Reading a minibinder interface on a DUF6848 protein

The surface this binder covers is a stretch of helix and some neighboring loops on a DUF6848 domain-containing protein from Eubacteriales, possibly just one domain of the full protein. The binder is 63 residues long and meets it with two helices. Nothing here was measured: every structure and outcome comes from a model that predicts structures.

Target sequence: MEQNKKAATKLEELREAYKSTGKKVYEVTITIEEDDESKKELGFIFRKPNTASYDRYMKMASASSTKAIRTFIQDNIVPEQEEELRDVVEEYPASAISIGEKLLYMLGLSKATSVKKL

Starting binder: SELTVDIDKFKSIADFFKYREEVLEGDPSPRDRRIVSDKFLEFVRRQRKKEEKKKKKKKKKNN

In silico complex, binder last:
């Protein structure tokens, strides 16, 4: 509980700081269910990827989509959250997929489509 | 040797951010990356406290 409040405070501080720099950043929020009665909400701030980062992701994805997306999010996480992202992905490996797909969607690279809207 | 950062040299978050980006372009060691990132956050927190102080002083003056 207190650790979640510390992370939320840090996230707010970074959000405001990056806004003041004028640099484009992307915020991704995920929810991790710890048990039936508790959930942990985590937020991560990513810089705008450069062309090389997109190219690396596309090349790696044909061989291993999981490795490609894990590398992509770690490449673009703001430095102040590098360890936090690494720790979360190590503890919850599926979170890398959730985080990365949301980031790719915001960047216009998502392949996910809703079939219910047909 | 370790990177030494004097946050008192910087006047704004944007100025520190520019410095941090220059350090990161130099491909520093993992330890130096952590140092500059920790110092950036420390500076951000200092600036937030300054702004909170200004808001309280301004609100008090208007009352």

At the outset, the binder's first helix lays Ile13 and Phe17 against the target around Ala17 and Tyr18, while its Arg20 reaches the target's Tyr18 and Glu80. The second helix presents Phe40, Leu41 and Val44, flanked by arginines that pair with target glutamates. Each round mutates the working design, meaning the best binder so far, and is judged against it.

What happens with K18D + S37A + K58S? The modelled interface improves. In the binder's first helix, Lys18 had no lasting contact, whereas Asp18 forms a salt bridge with the target's Lys23. In the second, Ala37 sits against the target's Pro79 and Glu80 as serine did, and position 58 stays out of contact. Charge pairing or alanine's preference for helices could contribute, but the mutations came together and cannot be credited separately. All three enter the working design.

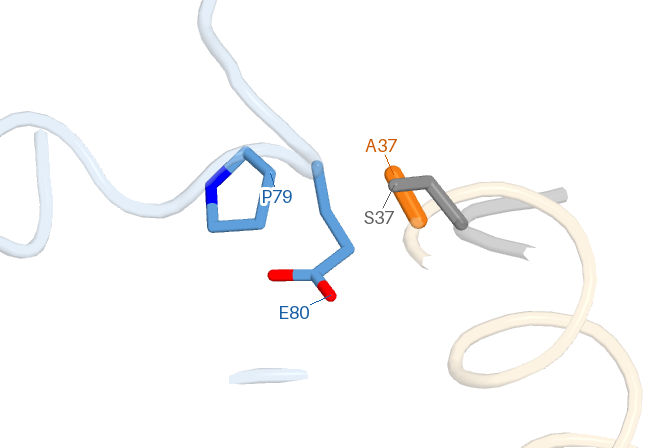
S37A beside target Pro79 and Glu80, with the old side chain gray, the new one orange and target residues blue. These views use one predicted model apiece and draw its polar contacts as dashes; a bond that most other predictions lack is treated as absent in the text.

How does F17A fare? It underperforms in silico and is dropped. The binder's Phe17 rests on the target's Tyr18 and Lys23, while alanine touches Thr21 and Lys23 but loses Tyr18. A methyl group probably cannot replace the contact between aromatic rings.

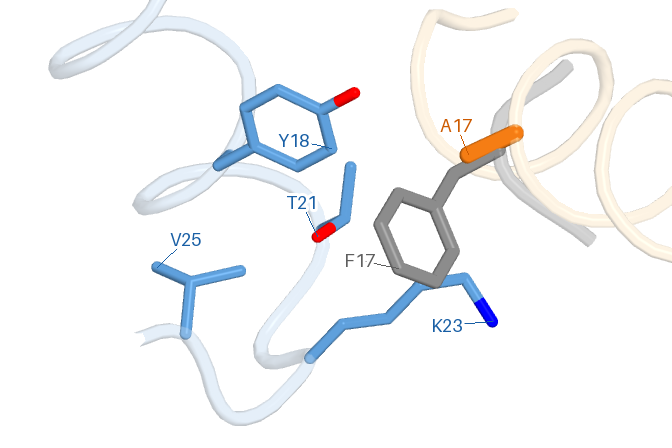
F17A with target Tyr18, Thr21, Lys23 and Val25.

What does D18S do? The modelled interface is about as good as before, and Asp18 stays. Serine gives up the salt bridge to the target's Lys23, and the binder's Glu21 loses its own to Arg47. These charge pairs therefore seem to contribute little.

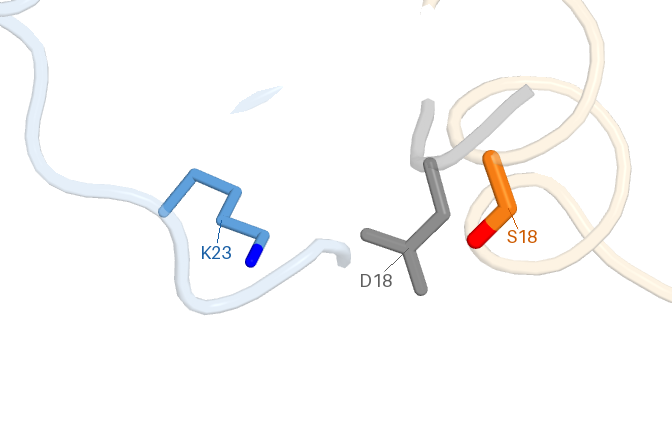
D18S near target Lys23.

What about F40H, in the second helix? It is expected to hurt badly and is discarded. The binder's Phe40 lies against the target's Leu14, Tyr18 and Glu80, but with histidine the model finds no reliable placement for the binder. A smaller, more polar ring may be a poor match for this largely nonpolar spot.

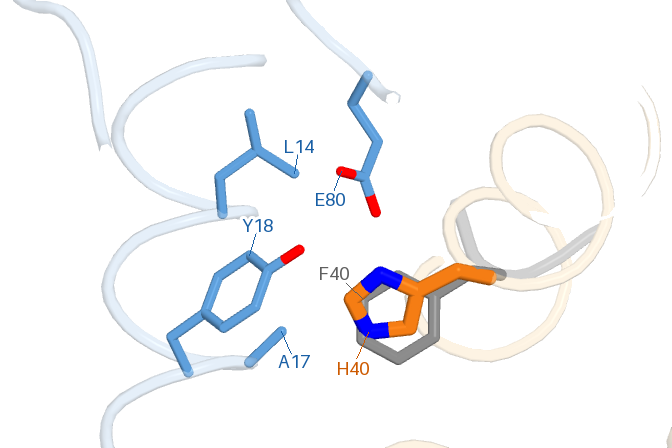
F40H with target Leu14, Ala17, Tyr18 and Glu80.

And L41N, one position along? The modelled interface deteriorates sharply, so leucine stays. The binder's Leu41 leans on the target's Lys10, whose long carbon chain can partner a hydrophobic residue. The asparagine variant has no trustworthy docking position, plausibly because a polar amide cannot supply that contact.

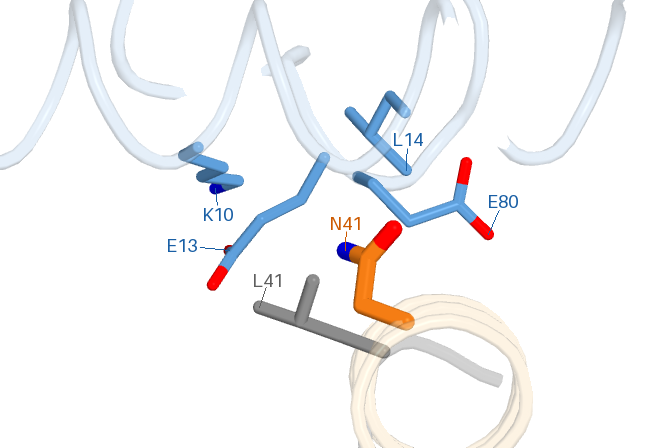
L41N, overlaid on the earlier design's pose, with target Lys10, Glu13, Leu14 and Glu80.

What is the effect of R45K? It is computed to be highly unfavorable and is rejected. The binder's Arg45 both lies along the target's Glu13 and forms a salt bridge with it, whereas lysine leaves the whole placement uncertain. Positive charge alone appears insufficient, and arginine's reach and flat guanidinium group may matter too.

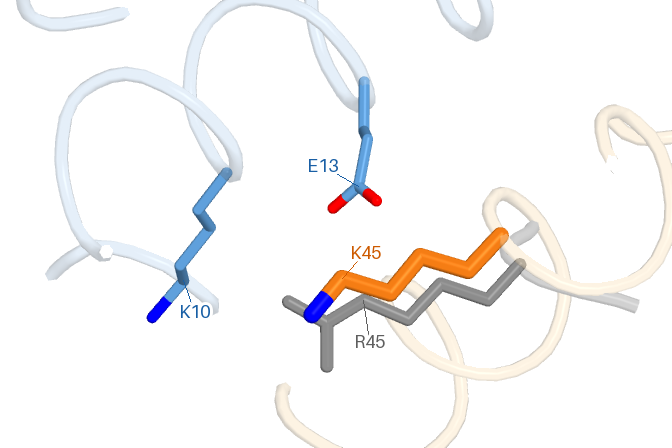
R45K, overlaid on the earlier design's pose, with target Lys10 and Glu13.

Back in the first helix, how does F17Q compare? It underperforms by a wide margin in silico, so Phe17 remains. Like alanine, glutamine touches the target's Thr21 and Lys23 and misses Tyr18. The binder's Glu21 also switches partners from Arg47 to Lys23, and its Leu24 leaves Arg47. Length without a nonpolar ring does not seem to serve here.

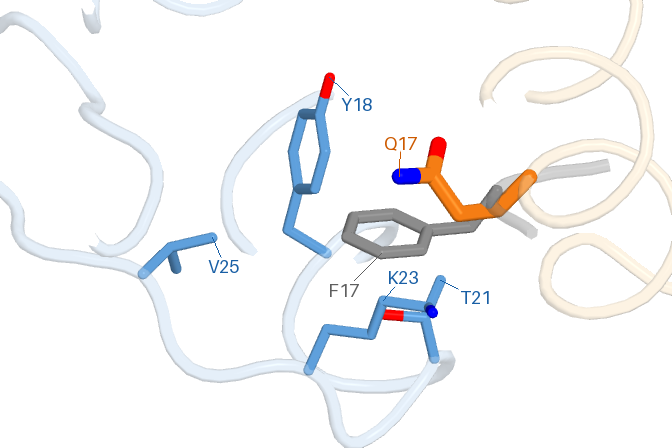
F17Q with target Tyr18, Thr21, Lys23 and Val25.

What comes of F17G + L41S + R45H? The combination is expected to hurt severely and is set aside. It removes the side chains that met the target's Tyr18, Lys23, Lys10 and Glu13, and no dependable arrangement emerges. Each position has already proved sensitive alone, so the blame cannot be assigned to one.

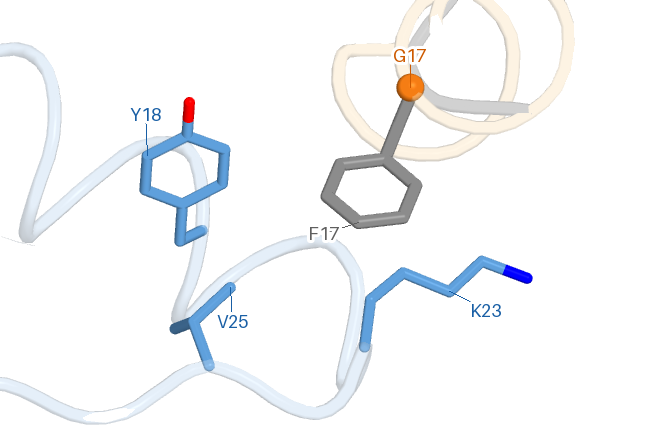
F17G, overlaid on the earlier design's pose, with target Tyr18, Lys23 and Val25.

Where does R20Q leave the design? It performs much the same in silico and is not adopted. The binder's Arg20 hydrogen-bonds to the target's Tyr18, touches Pro79 and forms a salt bridge with Glu80, but it sits near the like-charged Arg47. Glutamine keeps the Tyr18 bond and Pro79 contact and hydrogen-bonds to Glu80. Losing an attraction and a repulsion together may roughly cancel out.

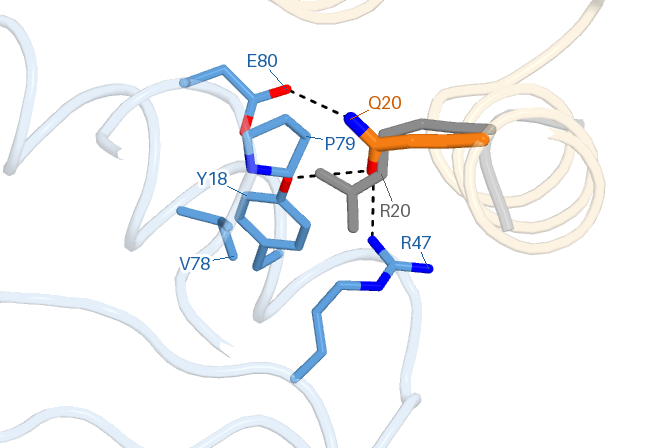
R20Q with target Tyr18, Arg47, Val78, Pro79 and Glu80.

How does the model treat A14I + F40L + L41F? The set is computed to be strongly unfavorable, and none of it is kept. The binder's Ile14 only grazes the target's Thr21, which alanine had rested against. Leu40 retains Glu80 but trades Leu14 and Tyr18 for Ala17, while Phe41 spreads across Lys10, Glu13, Leu14 and Glu80. Shape may matter as much as hydrophobicity, though no single mutation is isolated.

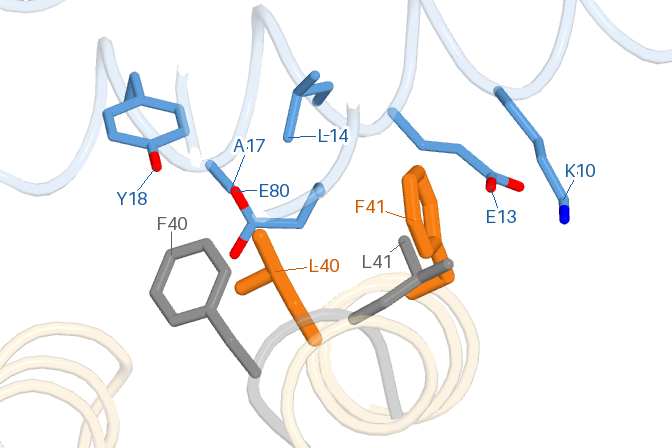
F40L and L41F with target Lys10, Glu13, Leu14, Ala17, Tyr18 and Glu80.

What follows from R45Q? The modelled interface deteriorates greatly, and Arg45 stays. Glutamine offers the target's Glu13 a hydrogen bond in place of arginine's salt bridge and side-by-side contact. The binder's Arg48 picks up a salt bridge to Glu13, apparently without compensating. Together with the lysine result, this suggests that both arginine's charge and its shape count.

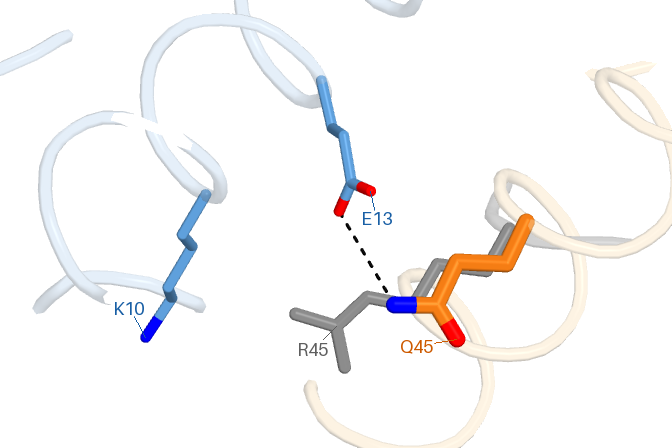
R45Q with target Lys10 and Glu13.

What does R20K bring? It outperforms the working design in silico and is carried forward. Lysine keeps the hydrogen bond to the target's Tyr18 and the salt bridge to Glu80, lets go of Pro79, and no longer crowds Arg47. Glutamine also avoided Arg47 but had no charge, so the gain may come from retaining the attraction while shedding the repulsion. Elsewhere, the binder's Phe40 gains contact with the target's Ala17, and its Asp18 loses the bridge to Lys23.

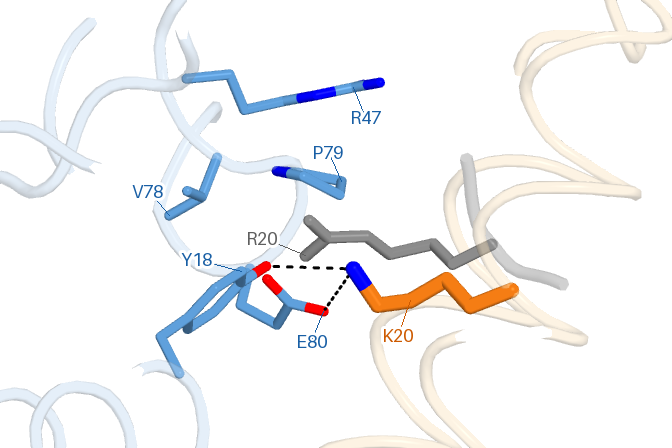
R20K with target Tyr18, Arg47, Val78, Pro79 and Glu80.

With Lys20 in place, what does I13Y do? It is expected to hurt, so isoleucine remains. Tyrosine preserves the contact with the target's Ala17 and adds Ser20, and the binder's Asp18 and Phe40 regain Lys23 and Tyr18, respectively. These contacts do not explain the decline, a reminder that touching more is not always better.

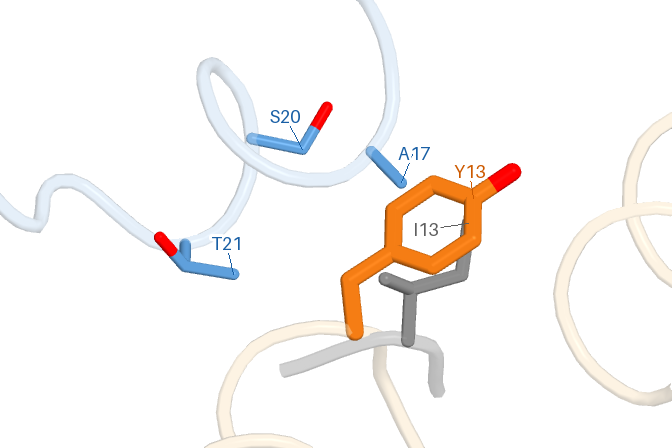
I13Y with target Ala17, Ser20 and Thr21.

How about E21D? It is computed to be roughly neutral, and Glu21 is retained. The shorter aspartate loses the binder's salt bridge to the target's Arg47 and finds no other steady partner, which again suggests that this pair is dispensable.

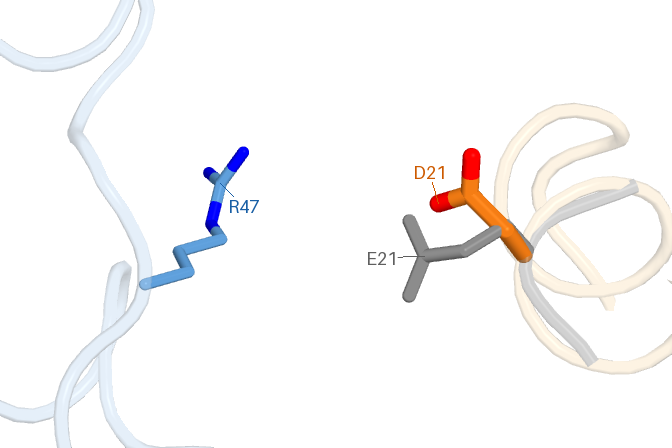
E21D near target Arg47.

What is the result of I13T + K20R + R48D? The variant falls far short of the working design in silico and is dropped. The binder's Thr13 leaves the target's Ala17 to hydrogen-bond with Ser20 and Thr21, and Arg20 recovers Pro79. Asp48 loses arginine's contact with Glu13 and brings negative charge toward an acidic patch. The binder's Phe40, Leu41 and Val44 also lose Glu80, Lys10 and Glu13, respectively. The second helix may be seated less well, but the individual effects are unresolved.

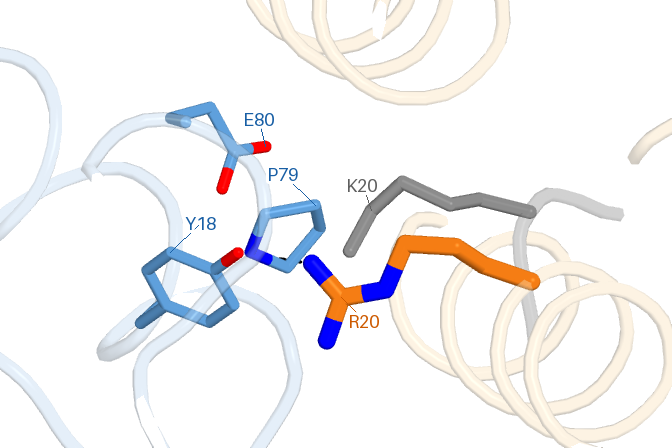
K20R with target Tyr18, Pro79 and Glu80.

How does A37E + L41Y + R45Q turn out? It is computed to be unfavorable and is not kept. The binder adopts a different pose, in which Glu37 has no steady partner, Tyr41 lies against the target's Leu109, Ser110 and Lys111, and Gln45 just brushes Leu109. The former contacts of these positions with Pro79, Glu80, Lys10, Leu14 and Glu13 are gone, and the new ones apparently do not make up for them.

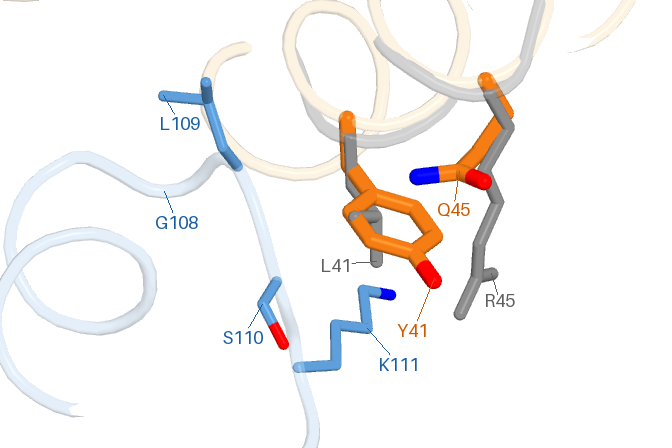
L41Y and R45Q near target Gly108, Leu109, Ser110 and Lys111, with the old binder overlaid on the new pose.

What do R33E + F40I + L41Y do together? The modelled interface deteriorates drastically, with no credible placement left, and the set is rejected. The binder's Arg33 had paired with the target's Glu82, which glutamate would be expected to repel. Phe40 had covered Ala17 and Glu80, and Leu41 had covered Lys10 and Leu14. Charge reversal, altered shape or both could be responsible.

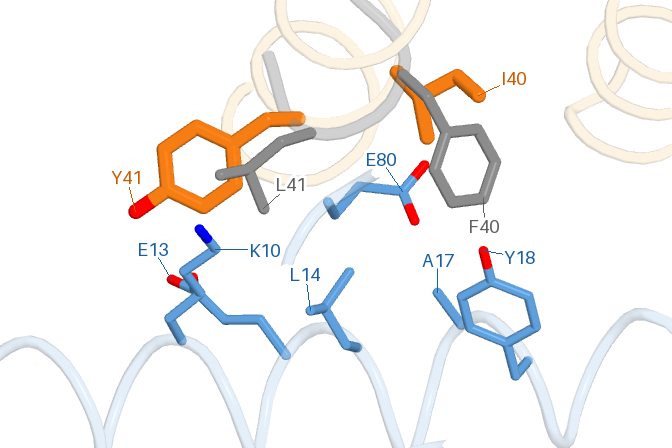
F40I and L41Y, overlaid on the earlier design's pose, with target Lys10, Glu13, Leu14, Ala17, Tyr18 and Glu80.

And I13N + A14M + R45Q? These mutations are expected to hurt heavily and are discarded. The model cannot settle on a position for a binder lacking Ile13, which met the target's Ala17, and Arg45, which met Glu13. Ala14 had no steady contact to lose. R45Q alone was very costly earlier, so little can be inferred about the other two.

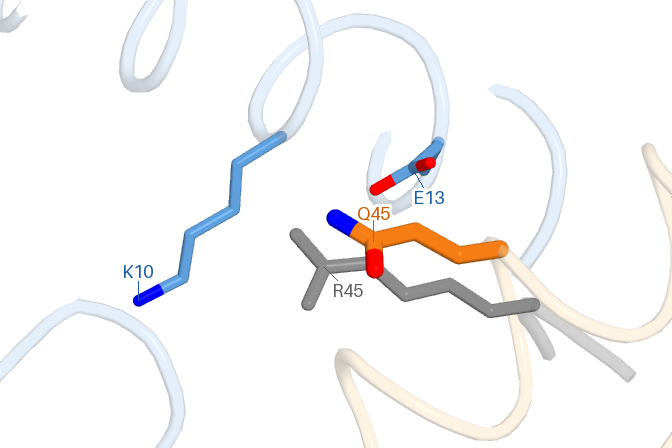
R45Q, overlaid on the earlier design's pose, with target Lys10 and Glu13.

What changes with R33K? The modelled interface holds about level, and Arg33 stays. Lysine keeps the salt bridge and contact with the target's Glu82, adds Pro79 and avoids the close approach to Arg47. Unlike position 45, this site seems content with either basic residue.

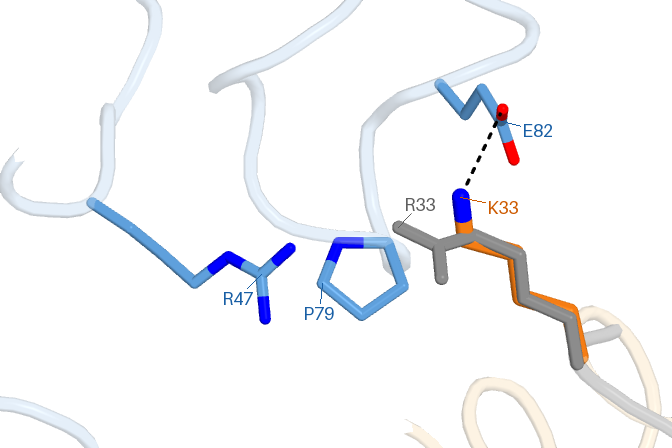
R33K with target Arg47, Pro79 and Glu82.

The best design overall is the one obtained with R20K, carrying K18D + R20K + S37A + K58S. It far outperforms the starting binder in silico, and its interface is predicted with confidence.

Final binder: SELTVDIDKFKSIADFFDYKEEVLEGDPSPRDRRIVADKFLEFVRRQRKKEEKKKKKSKKKNN

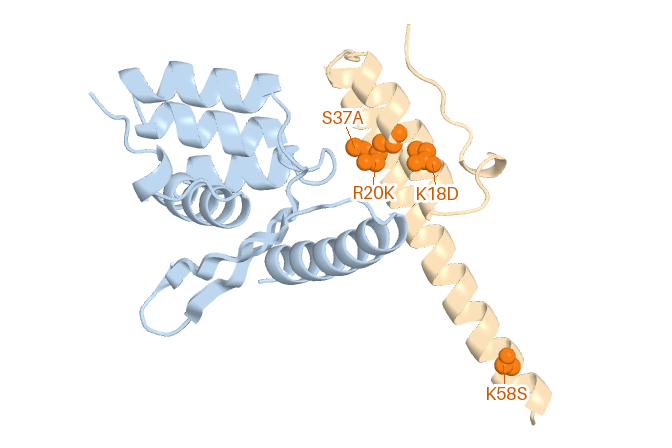
The whole final complex, with the target pale blue, the binder pale orange and side chains that differ from the start as orange spheres.

The predictions favor a nonpolar center laid along the target's helix. On the binder, that means phenylalanine at 17 against the target's Tyr18, Thr21 and Lys23, phenylalanine at 40 over Ala17 and Glu80, and leucine at 41 against Lys10 and Leu14. Isoleucine is preferred to tyrosine at 13. Ala37 and Val44 complete this face, although neither was tested alone.

Around that center, the predictions favor positive side chains facing the target's glutamates: arginine specifically at binder position 45 for Glu13, lysine at 20 for Glu80 and Tyr18, and either at 33 for Glu82. The binder's Arg34 pairs with Glu83 but was never varied, and the salt bridges from positions 18 and 21 appear optional. The changes to avoid are shrinking Phe17, putting polar residues at 17, 40 or 41, and replacing Arg45, even with lysine. Acidic residues facing the glutamates also look risky, though they were tried only in combination with other mutations.